Client: The target is the S1 motif domain of exosome complex component Rrp4 from Thermofilum pendens: GHIVVGKVVDIGFTSWEVDINSPYVAVLPVSEVTSRPVTISRNELSRILDVGDLILAKIVSFDLSKDPVLTIK

The starting binder is a nanobody, numbered sequentially along its chain: EVQLVESGGGLVQPGGSLRLSCAASGFTVSTNSMAWFRQAPGKEREFVAESFTSDMINYGASVVGRFTMSRDDSKNTVYLQMNSLRAEDTAVYYCAARVRTGPRSRLPYWGQGTLVTVSS

Predicted structure:
């Protein structure tokens, strides 16, 4: 997996949607950010990372037919 | 038109099992994240499971180890296998998706829900 700089552009159900300057927005699941249980809500996810935040992440899964999946672990 | 249609709900005894289905149309489940939520009377909607890929599925703490989410790409359908059911699992179960509507945009879609009642 390659390391990329990304910008959080939206918050999904249990993930952040991250612009990595690719054709499609990447997905950063909460499980790839923390191993601790997290109350799943937009408010609680935004307390960890919010729209506009910049991150360094590794691409875990890249398939041209699917969204890239990221990790910060 | 995007649609999500849940089925398989019903009345089941404690300790029993039930399999829910969510048939999707208007998009391909294999290329989108799919999720299950539930809402019990008088409670806020609760996260149950989300599948990002066939190998990457997150579960809510209250159901981990008892519920299993899966996909059947050939039928464009996702499933929720619910085992060791308890009274507190009684809820309306909703299928949900964040569907790609453009290169950089996704919108949430929800099904109508299917009722699961766990009662002796």
């Amino acid at each position: 997996g390659h390391i990329v700089v990304g910008k959080v552009v939206d918050i999904g159900f249990t993930s952040w949607e991250v612009d990595i300057n690719s054709p499609y927005v990447a997905v950063l699941p909460v499980s790839e950010v923390t191993s601790r249980p997290v109350t799943i809500s937009r408010n609680e996810l935004s307390r960890i990372l919010d729209v506009g935040d910049l991150i360094l992440a590794k691409i875990v899964s890249f398939d041209l037919s699917k969204d890239p999946v990221l990790t910060i672990k | 038109e995007v649609q999500l249609v849940e089925s398989g709900g019903g009345l089941v005894q404690p300790g029993g099992s039930l399999r829910l289905s969510c048939a999707a149309s208007g998009f391909t489940v294999s290329t989108n994240s799919m999720a299950w939520f539930r809402q019990a009377p008088g409670k806020e909607r609760e996260f149950v499971a989300e599948s990002f890929t066939s190998d990457m599925i997150n579960y809510g703490a209250s159901v981990v180890g008892r519920f299993t989410m899966s996909r059947d790409d050939s039928k464009n359908t996702v499933y929720l296998q619910m085992n060791s059911l308890r009274a507190e699992d009684t809820a309306v179960y909703y299928c949900a998706a964040r569907v790609r509507t453009g290169p950089r945009s996704r919108l949430p879609y929800w099904g109508q829900g299917t009722l699961v009642t766990v009662s002796s």

Consultant: All structures and effects on binding discussed here are computed predictions, not measurements.

Client: Do F52->H and R104->W make this nanobody a weaker binder?

Consultant: Yes, it is predicted to be weaker. In CDR2, H52 hydrogen-bonds to target S15 but loses phenylalanine's contact with target P29. In CDR3, W104 lies against the target but gives up a salt bridge to D19 and a hydrogen bond to the S22 backbone. Either mutation could be responsible, and the starting design remains the baseline.

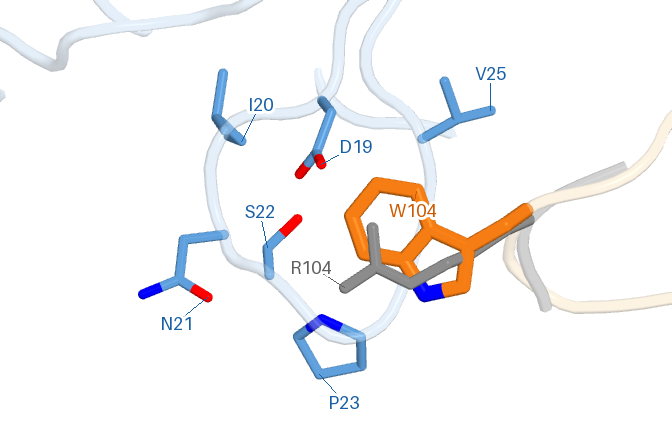
R104->W near target D19, S22 and V25, with the old side chain gray, the new one orange and target residues blue. Each close-up shows one of several predicted models, with close polar atoms joined by dashes; some don't hold up in repeat predictions, and the text doesn't count them.

Client: Do T31->G and R98->T weaken or strengthen the grip?

Consultant: They weaken the predicted grip. Binder T31 only grazes the target, whereas R98 forms salt bridges with target D10 and E17 and rests against G12 and F13. Short, neutral threonine keeps almost none of this, making it the likelier cause.

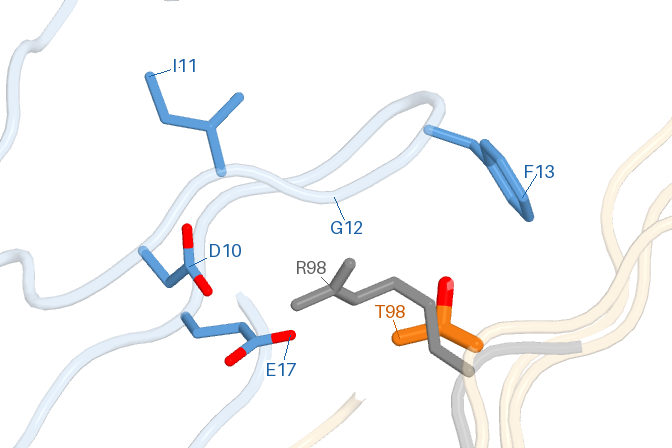
R98->T near target D10, G12, F13 and E17.

Client: What would you anticipate from E50->H with N58->R?

Consultant: A decline in predicted binding. Both sit in CDR2. H50 still touches target F13 and hydrogen-bonds to T14, but loses glutamate's bond to the T14 backbone. R58 trades a hydrogen bond to target S31 for contact with V30. Either lost bond may matter.

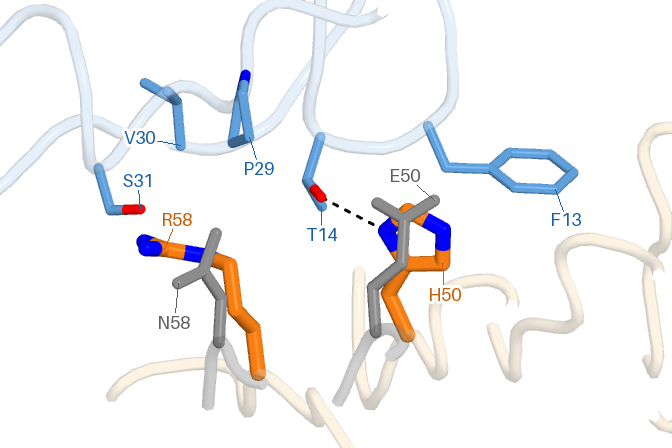
E50->H and N58->R near target F13, T14, V30 and S31.

Client: After F52->K and R106->K, does binding go down?

Consultant: Yes, predicted binding falls. K52 hydrogen-bonds to target T14 but abandons the ring's packing on S15, V27 and P29. K106 keeps the salt bridge to target D67 and loses the one to E17. This candidate cannot separate the two effects.

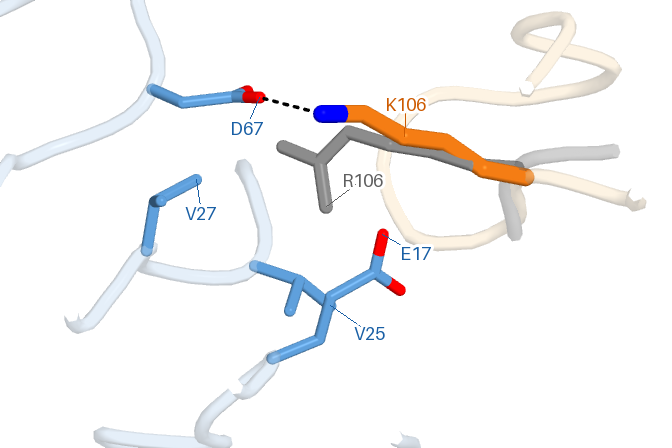
R106->K near target E17 and D67.

Client: Does R106->S alone make it a weaker binder?

Consultant: No, predicted binding is about the same, so the baseline stays. Serine replaces salt bridges to target E17 and D67 with a hydrogen bond to E17. The charge here appears dispensable, which points toward binder position 52 as the previous candidate's problem.

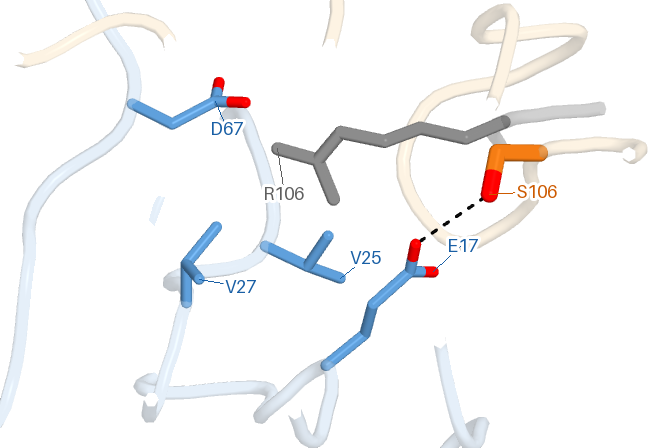
R106->S near target E17, V25 and D67.

Client: Could you tell me whether M56->Y weakens or strengthens the grip?

Consultant: It strengthens the modelled grip, and Y56 joins the baseline. This CDR2 tyrosine keeps methionine's contacts with target P29 and V69, adds packing on E32, and hydrogen-bonds to S31 and E32. A ring with a polar tip plausibly suits a patch where nonpolar and polar residues meet.

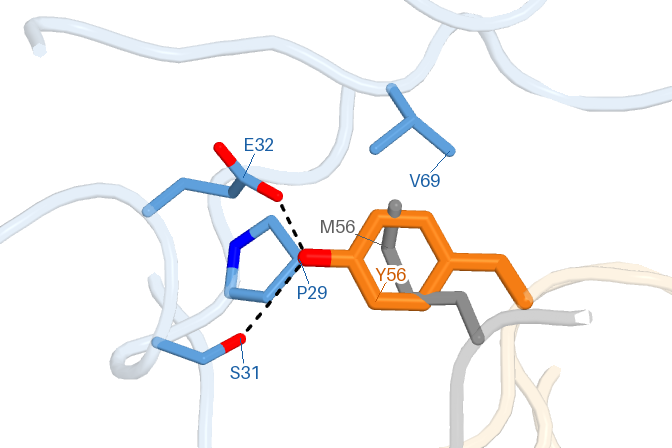
M56->Y near target P29, S31, E32 and V69.

Client: What outcome would you expect from F52->Y?

Consultant: A large decline in predicted binding. The ring still covers target S15, V27 and P29, and gains hydrogen bonds to T14, while binder N58 loses its bond to target S31. Accommodating the hydroxyl may disturb its neighbours, but the contacts hardly explain so large a drop.

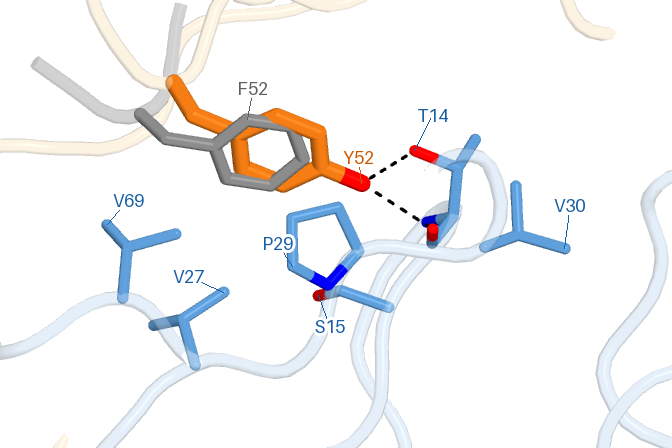
F52->Y near target T14, S15, V27 and P29.

Client: With F52->V and P108->Y, is binding going down?

Consultant: Yes, it is predicted to fall sharply. The smaller V52 only brushes the surface that phenylalanine covers. In CDR3, Y108 touches target F13 as proline does, but binder R98 loses its own contact with F13. Lost packing and crowding could both contribute.

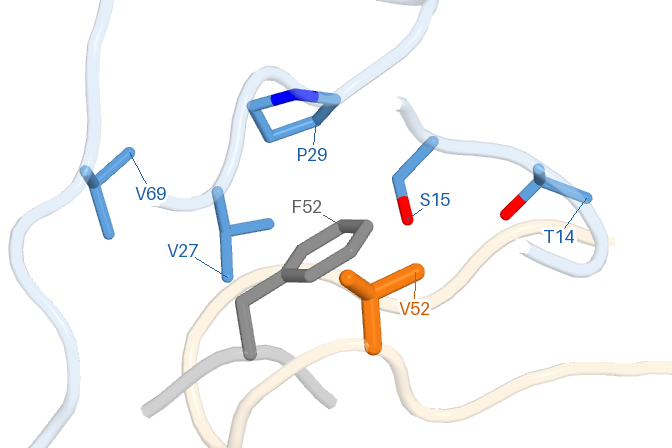
F52->V near target S15, V27 and P29.

Client: Does Y56->I weaken the binder?

Consultant: No, computed binding is essentially unchanged, and the baseline keeps Y56. Isoleucine retains only the contact with target P29, while binder T31 picks up target K66 and binder N58 bonds to target T14. Those gains may compensate, or tyrosine's hydrogen bonds may matter less than they seem to.

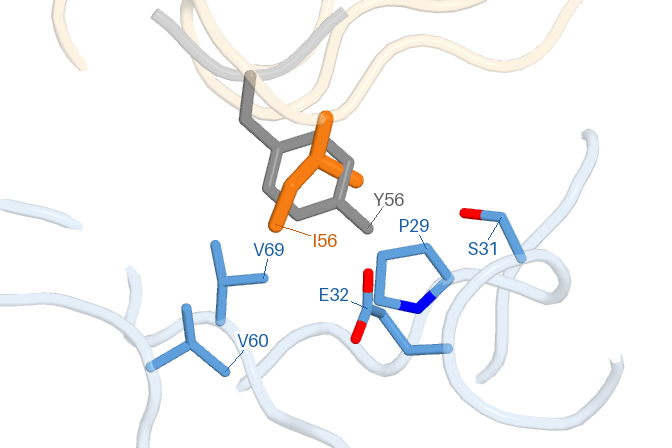
Y56->I near target P29, S31, E32 and V69.

Client: Does S30->N loosen or tighten the grip?

Consultant: Neither, the predicted grip holds steady. Both side chains at this CDR1 position merely skim target K66, so there seems little to gain or lose. The mutation is not kept.

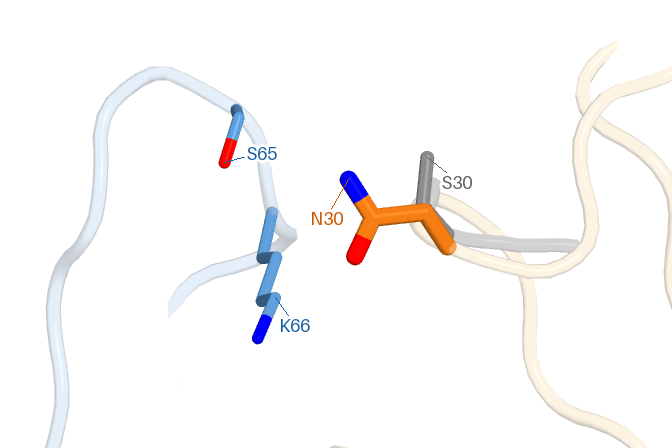
S30->N near target S65 and K66.

Client: What would you anticipate for a candidate carrying A35->L?

Consultant: A steep decline in modelled binding. Binder A35 sits against target F13, whereas leucine makes no lasting target contact, and binder E50 and A96 also lose touch with F13. The small alanine probably leaves room for the target's ring, which leucine would displace.

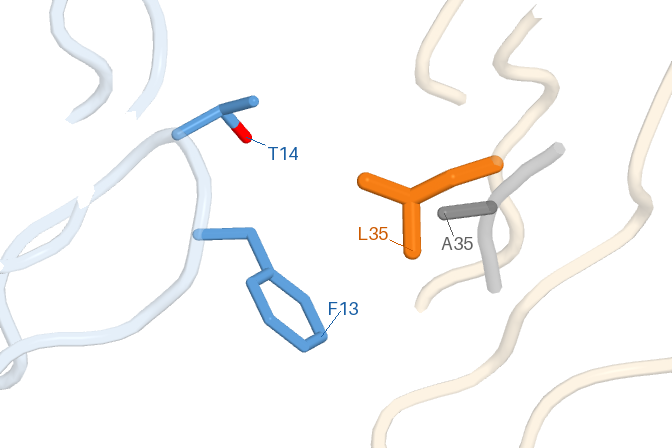
A35->L near target F13 and T14.

Client: After N58->Y and R104->L, does binding drop?

Consultant: No, predicted binding rises, and both mutations enter the baseline. Y58 exchanges a hydrogen bond to target S31 for packing across T14, V30 and S31. L104 still touches target D19 but loses the salt bridge and the V25 contact. The broader aromatic surface is a plausible source of the gain, though neither mutation appears alone.

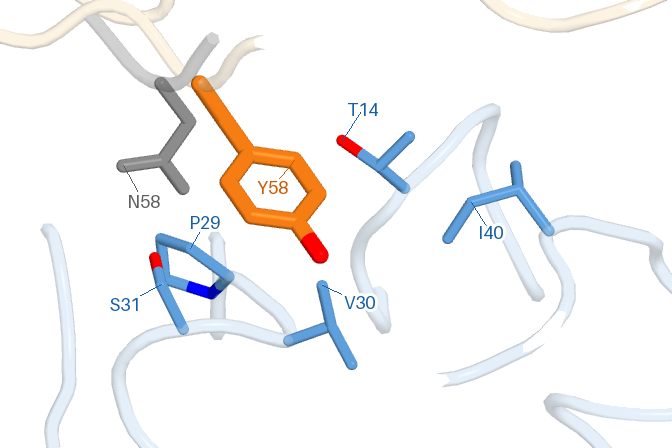
N58->Y near target T14, V30 and S31.

Client: Does R106->F make it a weaker binder?

Consultant: Yes, weaker in the prediction. Phenylalanine keeps arginine's packing on target E17 and adds V25, but loses the salt bridge to D67. Since serine is tolerated in the starting design, lost charge may not be the whole story. A bulky nonpolar ring may suit this acidic patch poorly.

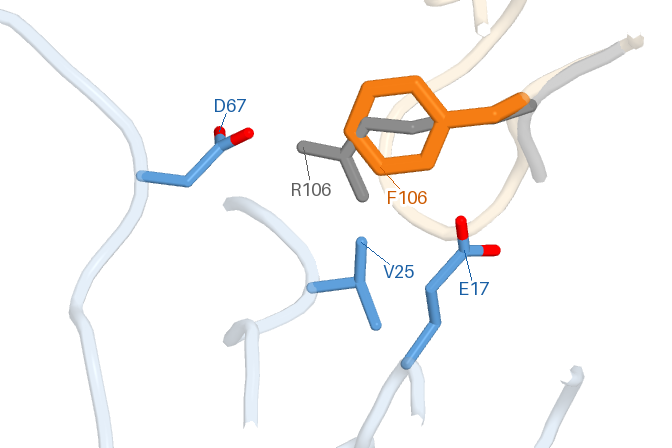
R106->F near target E17, V25 and D67.

Client: Is the grip weaker or stronger with A97->D?

Consultant: It is predicted to be far weaker. Either residue at this CDR3 position scarcely reaches target F13, but binder P108 loses its F13 contact, while binder T53 gains one with target K66. The direct contacts explain little. A charge at the base of CDR3 may distort the loop.

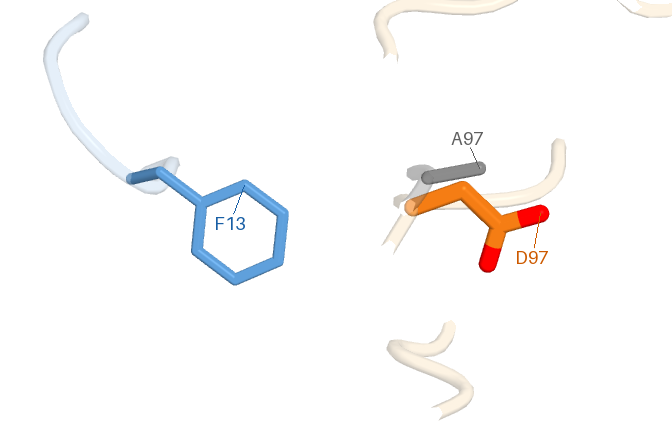
A97->D near target F13.

Client: What would you expect from S33->L together with R100->H?

Consultant: An improvement in predicted binding, so both join the baseline. In CDR1, L33 reaches target V27, where serine has no stable contact. In CDR3, H100 swaps a salt bridge with target D67 for a hydrogen bond and leaves target Y24, which binder L104 now touches instead of target D19. The new nonpolar packing may help, but the credit belongs to the pair.

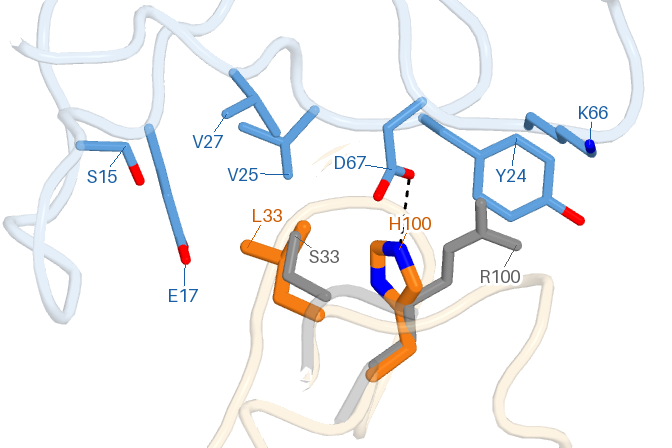
S33->L and R100->H near target Y24, V27 and D67.

Client: After F52->Y with P108->A, does binding go down?

Consultant: No, predicted binding stays level, and the baseline is retained. Y52 hydrogen-bonds to target T14 and keeps P29, but loses packing on T14, S15 and V27. A108 touches target F13 just as proline does. F52->Y alone is very costly in the earlier baseline, so its effect seems to depend on context, whether P108->A or the mutations adopted since.

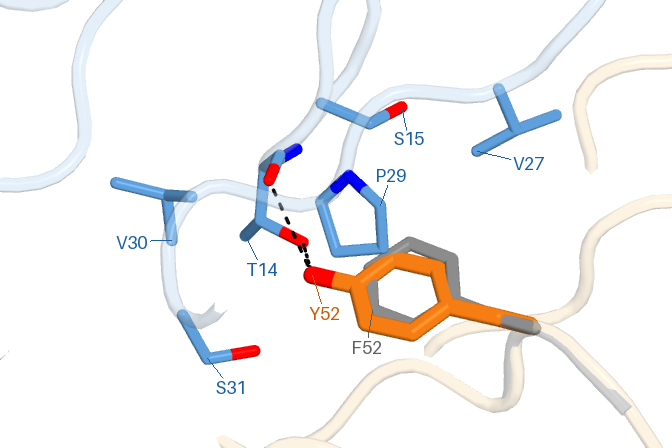
F52->Y near target T14, S15, V27 and P29.

Client: Which design is best overall?

Consultant: The one carrying S33->L, M56->Y, N58->Y, R100->H and R104->L, which is predicted to bind far better than the start, with a confidently modelled interface: EVQLVESGGGLVQPGGSLRLSCAASGFTVSTNLMAWFRQAPGKEREFVAESFTSDYIYYGASVVGRFTMSRDDSKNTVYLQMNSLRAEDTAVYYCAARVHTGPLSRLPYWGQGTLVTVSS

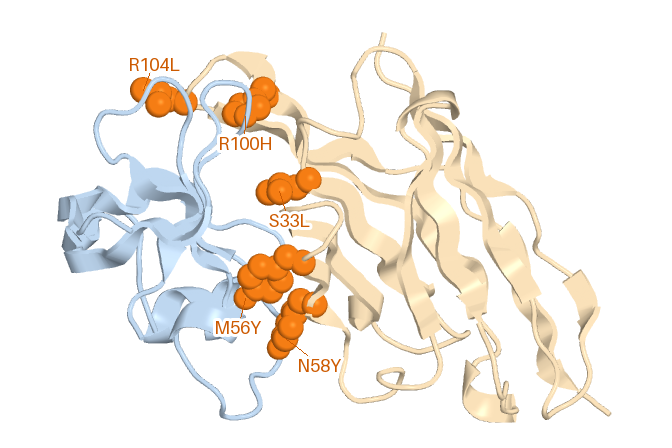
The whole final complex, with the target pale blue, the binder pale orange and side chains that differ from the start as orange spheres.

Client: What does this target want from a binder?

Consultant: The predictions favor a snug pocket for target F13, lined by binder A35, F37, E50, A96, R98, P108 and W110. They favor keeping position 35 small and avoiding aspartate at 97. Binder R98, pairing with target D10 and E17, and binder E50, bonding to target T14, look worth preserving, though that evidence comes from paired mutations.

Along target V27 to E32, they favor nonpolar and aromatic packing from the binder: phenylalanine at 52, tyrosine at 56, where isoleucine does about as well, and, within their respective pairs, tyrosine at 58 and leucine at 33. No candidate replacing binder F52 improves on its baseline, even with added hydrogen bonds.

Several CDR3 salt bridges appear negotiable. The favored binder has histidine at 100 and leucine at 104, and position 106 accepts arginine or serine, while phenylalanine there is best avoided.